# Mutations in a nanobody designed against a DUF4258 protein

The target is a DUF4258 domain-containing protein from Pseudomonadota, possibly a single domain of it: MDHILSDHARKRILKRKIGTEWIEITLAHPARTENDDVDPTLAHTLRPIPEKGFQILPVIYNETADPVTVVTAYFDDEVSDR

The starting binder is a 124-residue nanobody (VHH): QVQLQESGGGLVQAGESLRLSCAASGGTFIFDAMGWFRQAPGKEREFVASINASGTSTYAMDFVKGRFTISRDNSKNTLYLQMNSLKPEDTAVYYCAAARIRRSSGEYYGSTYWGQGTQVTVSS

Co-folded model of the target and the binder:
Amino acid sequence: MDHILSDHARKRILKRKIGTEWIEITLAHPARTENDDVDPTLAHTLRPIPEKGFQILPVIYNETADPVTVVTAYFDDEVSDR
Amino acid sequence: QVQLQESGGGLVQAGESLRLSCAASGGTFIFDAMGWFRQAPGKEREFVASINASGTSTYAMDFVKGRFTISRDNSKNTLYLQMNSLKPEDTAVYYCAAARIRRSSGEYYGSTYWGQGTQVTVSS
């Protein structure tokens, strides 16, 4: 899926050392997809990342944008950092 | 407690086939993803293939594409790996893994479960 990163997503991904290849594969081959609870323009794709021992990578994106725009991504391997 | 139990490993000749199984027990839910990893002596564990909850979408590494087929039977809570055209470099301990995606207070997190592994040895 063609996509771009928002400025917020770019900063978060760099700070958290999330590879762009992981975002690409999560968008292309999600284990689960969900709609956002509040904002109907947002979709969630989630994939366990093999290189991170099957840790889950949620990628949140605006599905109404062309190309779609990634808003955020994070690994939630523990506690409260989200 | 969730437990994953691999079986089906063994010693085979190059070019032969094996079918691995991984039975899941102790849970009341379907995993969002299941997969196979392998670890050869002196090497890091590496990803082999994964499958989604319904069994309709699979992903496999290039080094096994066309030779290995991952599948699952949710009625038996069992994951399979059909390994064809085996090569000596496929020799490794094969691990089953499963992931459950959870959500709490709008945040996602995951639980990952691992089996103890089954040895596959391919002689030339």
């Amino acid at each position: 899926m063609d996509h771009i990163l928002s400025d917020h997503a770019r900063k978060r991904i760099l700070k958290r050392k999330i590879g762009t290849e992981w975002i690409e594969i999560t968008l292309a081959h999600p284990a689960r997809t969900e709609n956002d609870d509040v904002d109907p323009t947002l979709a969630h794709t989630l994939r366990p990342i093999p290189e991170k021992g099957f840790q889950i990578l949620p990628v949140i994106y605006n599905e109404t944008a062309d190309p779609v725009t990634v808003v955020t991504a994070y690994f939630d391997d523990e506690v409260s950092d989200r | 407690q969730v437990q994953l139990q691999e079986s089906g490993g063994g010693l085979v000749q190059a070019g032969e086939s094996l079918r691995l199984s991984c039975a899941a027990s102790g849970g009341t839910f379907i995993f969002d993803a299941m997969g196979w990893f392998r670890q050869a002596p002196g090497k890091e564990r590496e990803f082999v293939a994964s499958i989604n909850a319904s069994g309709t979408s699979t992903y496999a590494m290039d080094f096994v594409k066309g030779r290995f087929t991952i599948s699952r039977d949710n009625s038996k809570n069992t994951l399979y790996l059909q390994m064809n055209s085996l090569k000596p470099e496929d020799t490794a301990v094969y691990y089953c893994a499963a992931a459950r995606i959870r959500r709490s207070s709008g945040e996602y997190y995951g639980s990952t479960y691992w089996g103890q592994g089954t040895q596959v040895t391919v002689s030339s």

The site includes a hydrophobic patch formed by target Leu46, Pro48, Pro50, Phe54, Ile56 and Pro58, along with charged Arg32, Glu34 and Asp37. The binder meets it with framework residues and all three complementarity-determining loops (CDR1 to CDR3). Numbering is sequential along each chain and follows no antibody scheme. All structures and outcomes here are computed predictions, not measurements.

Trial 1. Mutating binder Thr112 to Arg in CDR3 is predicted to benefit binding. Threonine's hydrogen bond to the target Phe54 backbone is lost, but arginine lies against Phe54 and Gln55 and forms a salt bridge with target Asp76. This charge pairing probably outweighs the losses, which include binder Ile101's backbone hydrogen bond to target Arg32. The mutation is kept.

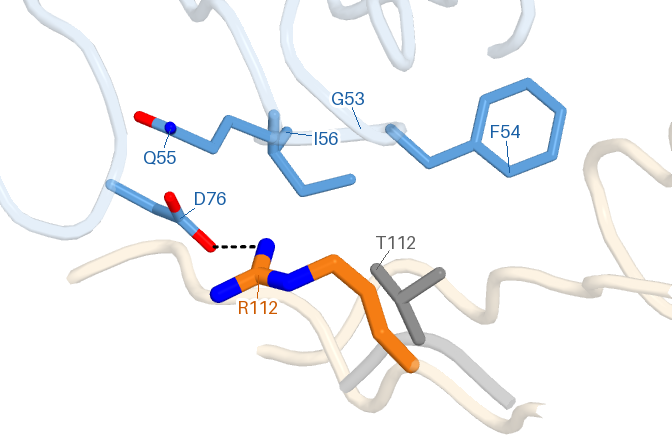
Thr112 to Arg, with the old side chain gray, the new one orange, and target residues including Phe54, Gln55 and Asp76 blue. Throughout, dashed lines are the polar contacts of just the one model drawn; the text goes by what most predictions agree on, which may be fewer bonds.

Trial 2. With Ile101 to Tyr in CDR3, the modelled association deteriorates. Both side chains touch target Arg32, Leu46 and Ile56, but tyrosine loses target Pro48, as does binder Ala99. The ring may fit this patch less well than the branched aliphatic chain. Ile101 stays.

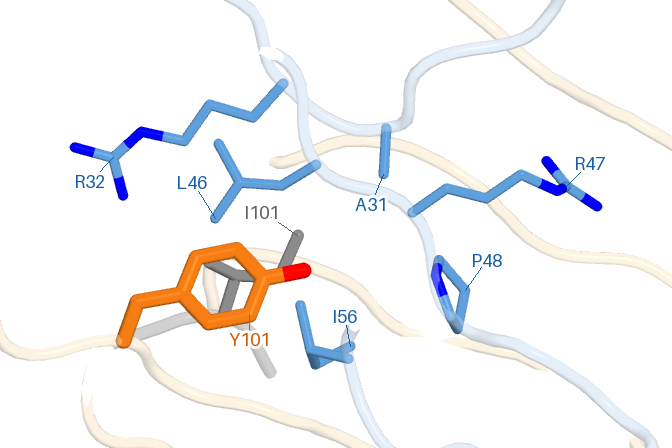
Ile101 to Tyr beside target Arg32, Leu46, Pro48 and Ile56.

Trial 3. According to the model, combining Ala33 to Ile in CDR1 with Ile101 to Leu and Gly110 to Ala in CDR3 decreases binding. The first two positions keep their partners, while position 110 trades a backbone hydrogen bond to target Asp76 for contact with target Ile56. No single mutation can be blamed, and none is kept.

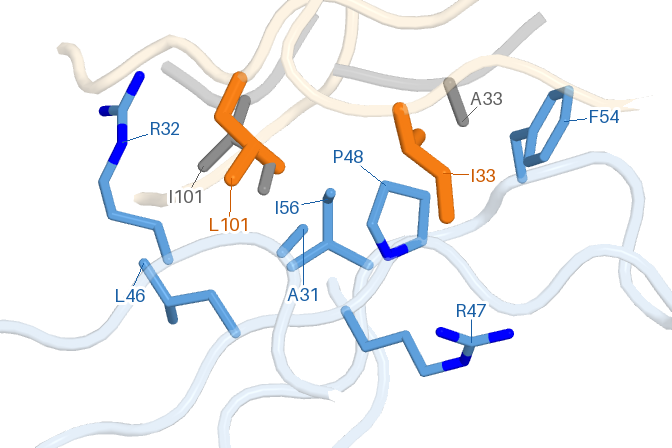
Ile101 to Leu and Ala33 to Ile near target Leu46, Pro48, Phe54 and Ile56.

Trial 4. Applied together, binder Ala33 to Leu, Ala99 to Met and Tyr108 to His are predicted to be strongly detrimental. Beforehand, both alanines touch target Pro48 and Phe54, and the CDR3 tyrosine hydrogen-bonds to target Glu34 and His44. The variant cannot be placed reliably, so crowding and lost hydrogen bonds are only possible explanations. It is discarded.

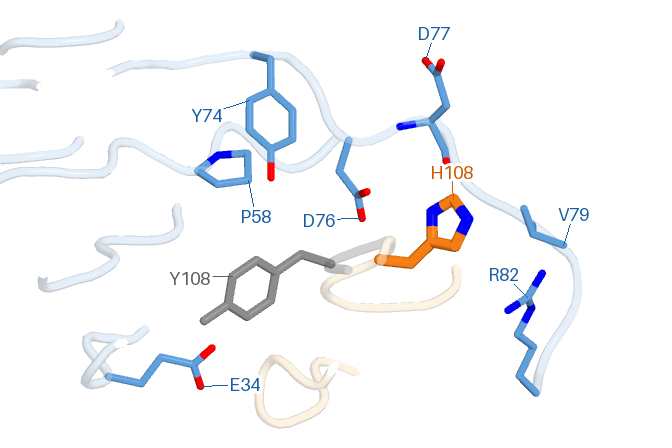
Tyr108 to His with target Glu34, Pro58, Tyr74 and Asp76.

Trial 5. With Ser57 to Trp in CDR2, the predicted association improves. Serine has no stable partner, whereas tryptophan rests against target Ile25, His29 and Arg47 and hydrogen-bonds to His29. The large indole probably helps by covering surface that serine cannot reach, although binder Arg112 loses its bridge to target Asp76. Trp57 is carried forward.

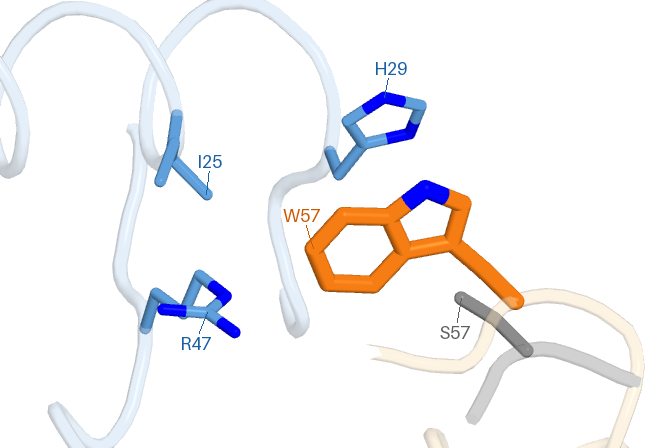
Ser57 to Trp beside target Ile25, His29 and Arg47.

Trial 6. In the model, binder Asp32 to Ile, Ile101 to Gln and Arg112 to Lys together greatly decrease binding. In the best design so far, CDR1 Asp32 only grazes target Ala31, Ile101 covers the hydrophobic patch, and Arg112 pairs with target Glu78. Polar glutamine may suit the patch poorly, but no dependable complex emerges to show this. All three are dropped.

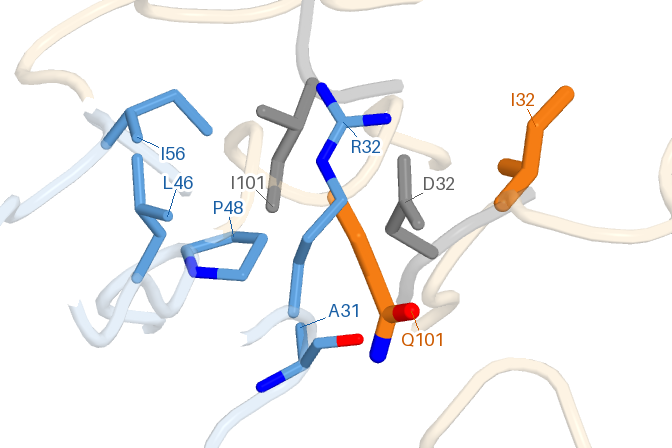
Ile101 to Gln and Asp32 to Ile, laid onto the earlier design's pose, near target Ala31, Arg32 and Leu46.

Trial 7. Binder Arg112 to Tyr is predicted to be detrimental to binding. Tyrosine keeps target Phe54 and Gln55, and it both touches target Ile56 and hydrogen-bonds to its backbone, but the salt bridge to target Glu78 disappears. Positive charge appears more useful here than extra packing, and Arg112 stays.

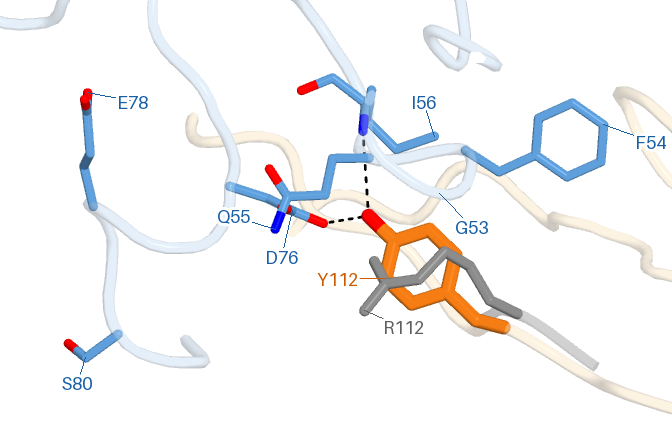
Arg112 to Tyr with target Phe54, Gln55, Ile56 and Glu78.

Trial 8. With Tyr109 to His in CDR3, the computed association roughly holds. Tyrosine only brushes target Ile56 and Asp76, and histidine only Asp76, which suggests a peripheral position. Binder Tyr108 loses its hydrogen bond to target Glu34 at no evident cost. The mutation is not adopted.

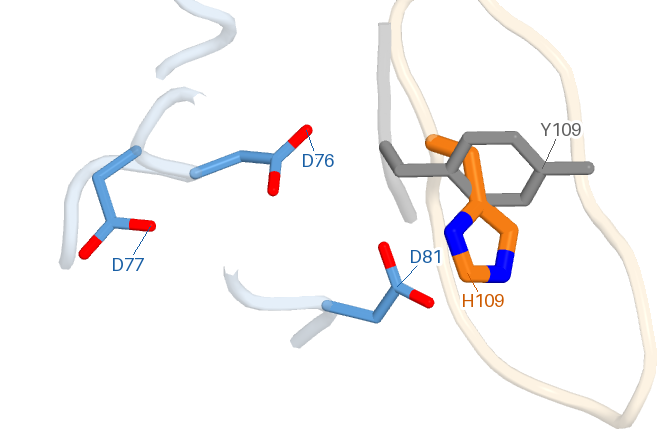
Tyr109 to His near target Asp76, Asp77 and Asp81.

Trial 9. According to the model, binder Trp57 to Thr, Ile101 to Val and Tyr108 to Val together sharply decrease binding. Position 57 loses all steady contacts, 101 loses target Ile56, and 108 loses target Glu34 and His44. The smaller side chains probably leave too much surface uncovered, though their effects cannot be separated. None is kept.

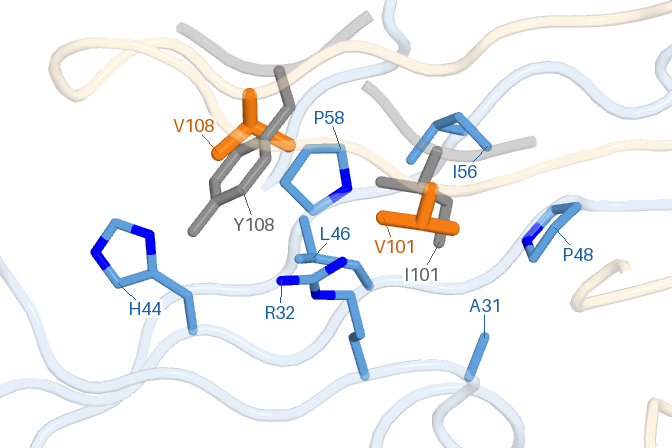
Tyr108 to Val and Ile101 to Val with target His44, Leu46, Ile56 and Pro58.

Trial 10. The CDR3 combination of Ile101 to Phe, Tyr109 to Asn and Arg112 to Ile is predicted to be highly detrimental. Phenylalanine adds contacts with target Ala31 and Arg47, asparagine remains marginal, and isoleucine cannot form the bridge to target Glu78. Bulk at 101 and lost charge at 112 may both contribute. The variant is set aside.

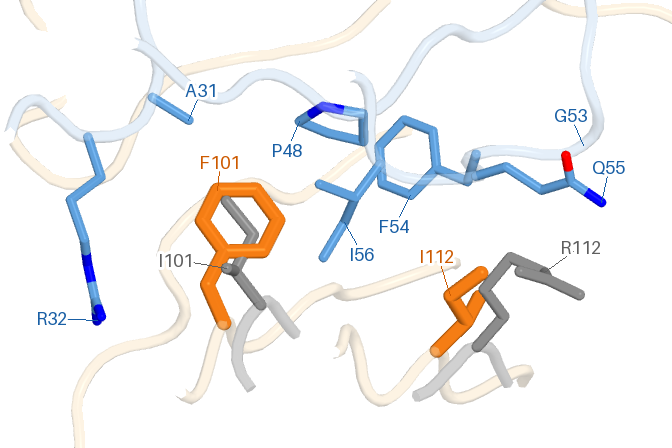
Ile101 to Phe and Arg112 to Ile near target Arg32, Pro48, Phe54 and Gln55.

Trial 11. With Tyr59 to Ser in CDR2, the predicted association is about unchanged. Contacts with target Pro50 and Glu51 vanish, including a hydrogen bond to Glu51, while binder Arg112 regains its bridge to target Asp76. Either the tyrosine contributes little or the bridge compensates. Tyr59 stays.

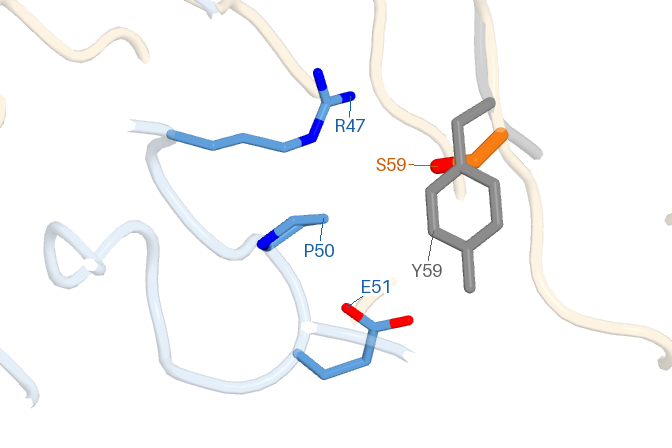
Tyr59 to Ser beside target Arg47, Pro50 and Glu51.

Trial 12. In the model, binder Tyr108 to Asn decreases binding. Tyrosine hydrogen-bonds to target Glu34 and His44 and lies against Leu46 and Pro58, whereas asparagine merely skims target Asp76. Binder Tyr109 picks up the leucine and proline contacts, apparently without making up the loss. Tyr108 is retained.

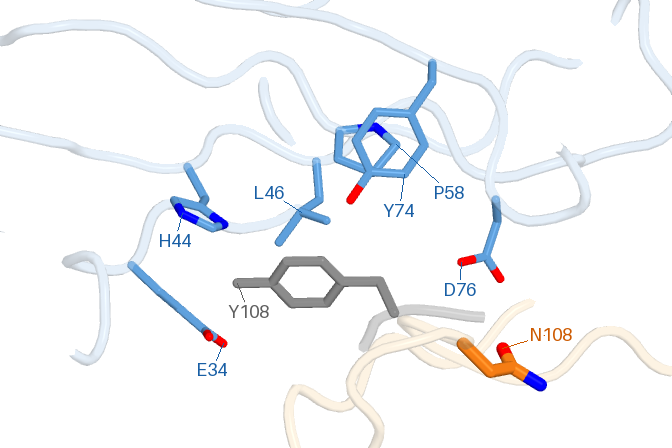
Tyr108 to Asn with target Glu34, His44, Leu46 and Pro58.

Trial 13. Applied together, binder Trp57 to Thr, Ile101 to Leu and Arg112 to Asp are predicted to harm binding severely. The bound arrangement is too uncertain to assign contacts. Plausible causes include removing the indole from target His29 and putting a negative charge where arginine pairs with target Glu78. All three are discarded.

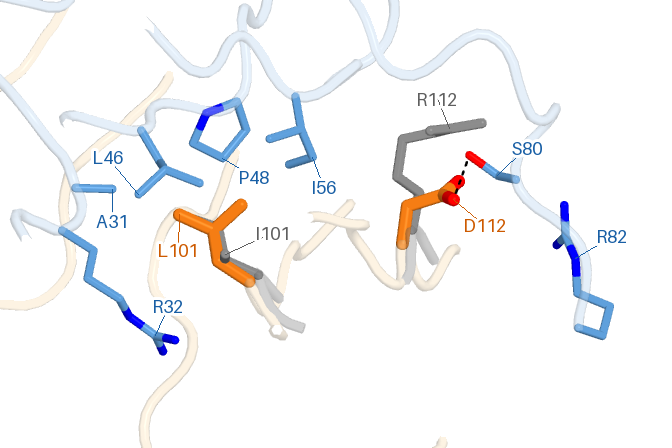
Ile101 to Leu and Arg112 to Asp with target Leu46, Ile56, Ser80 and Arg82.

Trial 14. With binder Ile101 to Tyr, now in the presence of Trp57, the modelled association deteriorates greatly. Tyrosine keeps the backbone hydrogen bond to target Arg32 but shifts its packing from Arg32 to Ala31. As in trial 2, binder Ala99 loses target Pro48 and binder Tyr59 loses packing against target Glu51, suggesting that the ring disturbs the wider fit. Ile101 stays.

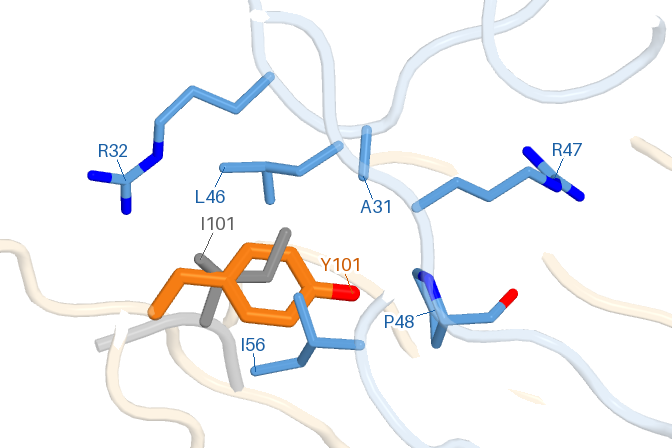
Ile101 to Tyr near target Ala31, Arg32, Pro48 and Ile56.

Trial 15. According to the model, Ala99 to Val, Arg100 to Gln and Glu107 to Lys in CDR3 together increase binding. Valine keeps alanine's contacts with target Pro48 and Phe54. The other two positions previously lack steady partners; now glutamine grazes target Arg32 and lysine touches target Asp76. Fuller packing and reduced like-charge repulsion may both help, but no mutation is tested alone. All three are kept.

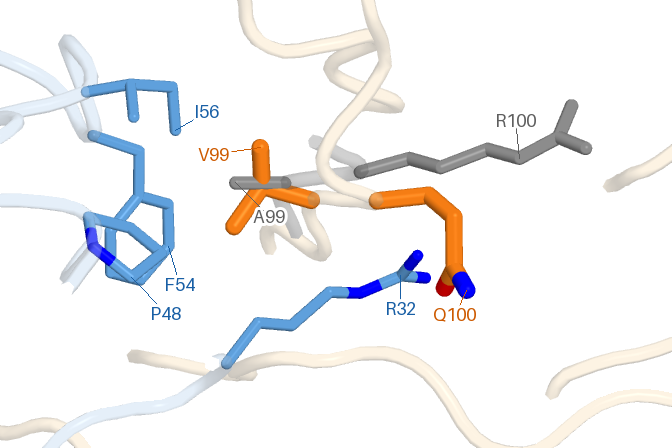
Ala99 to Val and Arg100 to Gln beside target Arg32, Pro48 and Phe54.

Trial 16. Binder Tyr59 to Phe is predicted to be detrimental to binding. Phenylalanine still touches target Glu51 but loses the hydrogen bond to it and the contact with target Pro50. Serine gives these up without penalty in trial 11, on an earlier design, so the contacts alone do not explain the result. Tyr59 is retained.

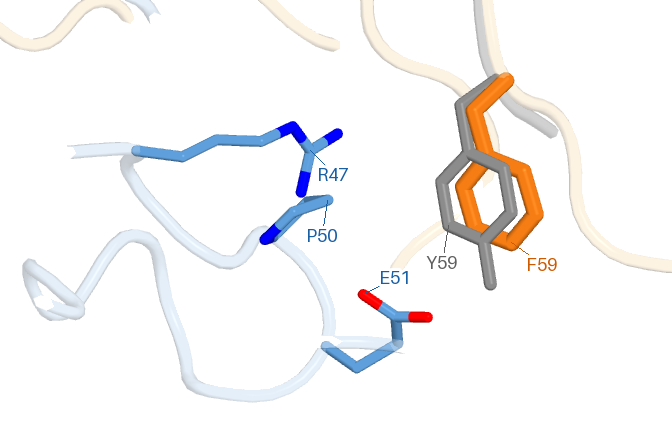
Tyr59 to Phe beside target Arg47, Pro50 and Glu51.

The best design overall carries Ser57 to Trp, Ala99 to Val, Arg100 to Gln, Glu107 to Lys and Thr112 to Arg. It is predicted to bind far better than the start, with moderate confidence in the interface. Its sequence is: QVQLQESGGGLVQAGESLRLSCAASGGTFIFDAMGWFRQAPGKEREFVASINASGTWTYAMDFVKGRFTISRDNSKNTLYLQMNSLKPEDTAVYYCAAVQIRRSSGKYYGSRYWGQGTQVTVSS

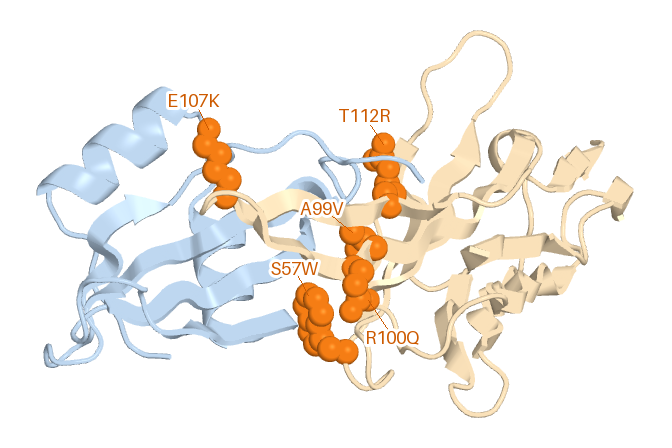
The final complex, with the target pale blue, the binder pale orange, and side chains that differ from the start as orange spheres.

Against this target, the predictions favor a binder that covers the hydrophobic patch with isoleucine at 101 and compact side chains at 33 and 99. They favor aromatics that both pack and hydrogen-bond: Trp57 at target His29, and Tyr108 at target Glu34 and His44. Positive charge appears to suit the acidic regions, with binder Arg103 bridging to target Glu34 and Asp37, and binder Arg112 to target Asp76, Glu78 or, in the final complex, Asp81. Binder Lys107 fits this pattern, though its own contribution is unknown.

The predictions disfavor tyrosine at binder positions 101 and 112, asparagine at 108 and phenylalanine at 59, while tolerating serine at 59 and histidine at 109. Every combination that replaces Ile101 also fares worse, so keeping that isoleucine is the best-supported choice.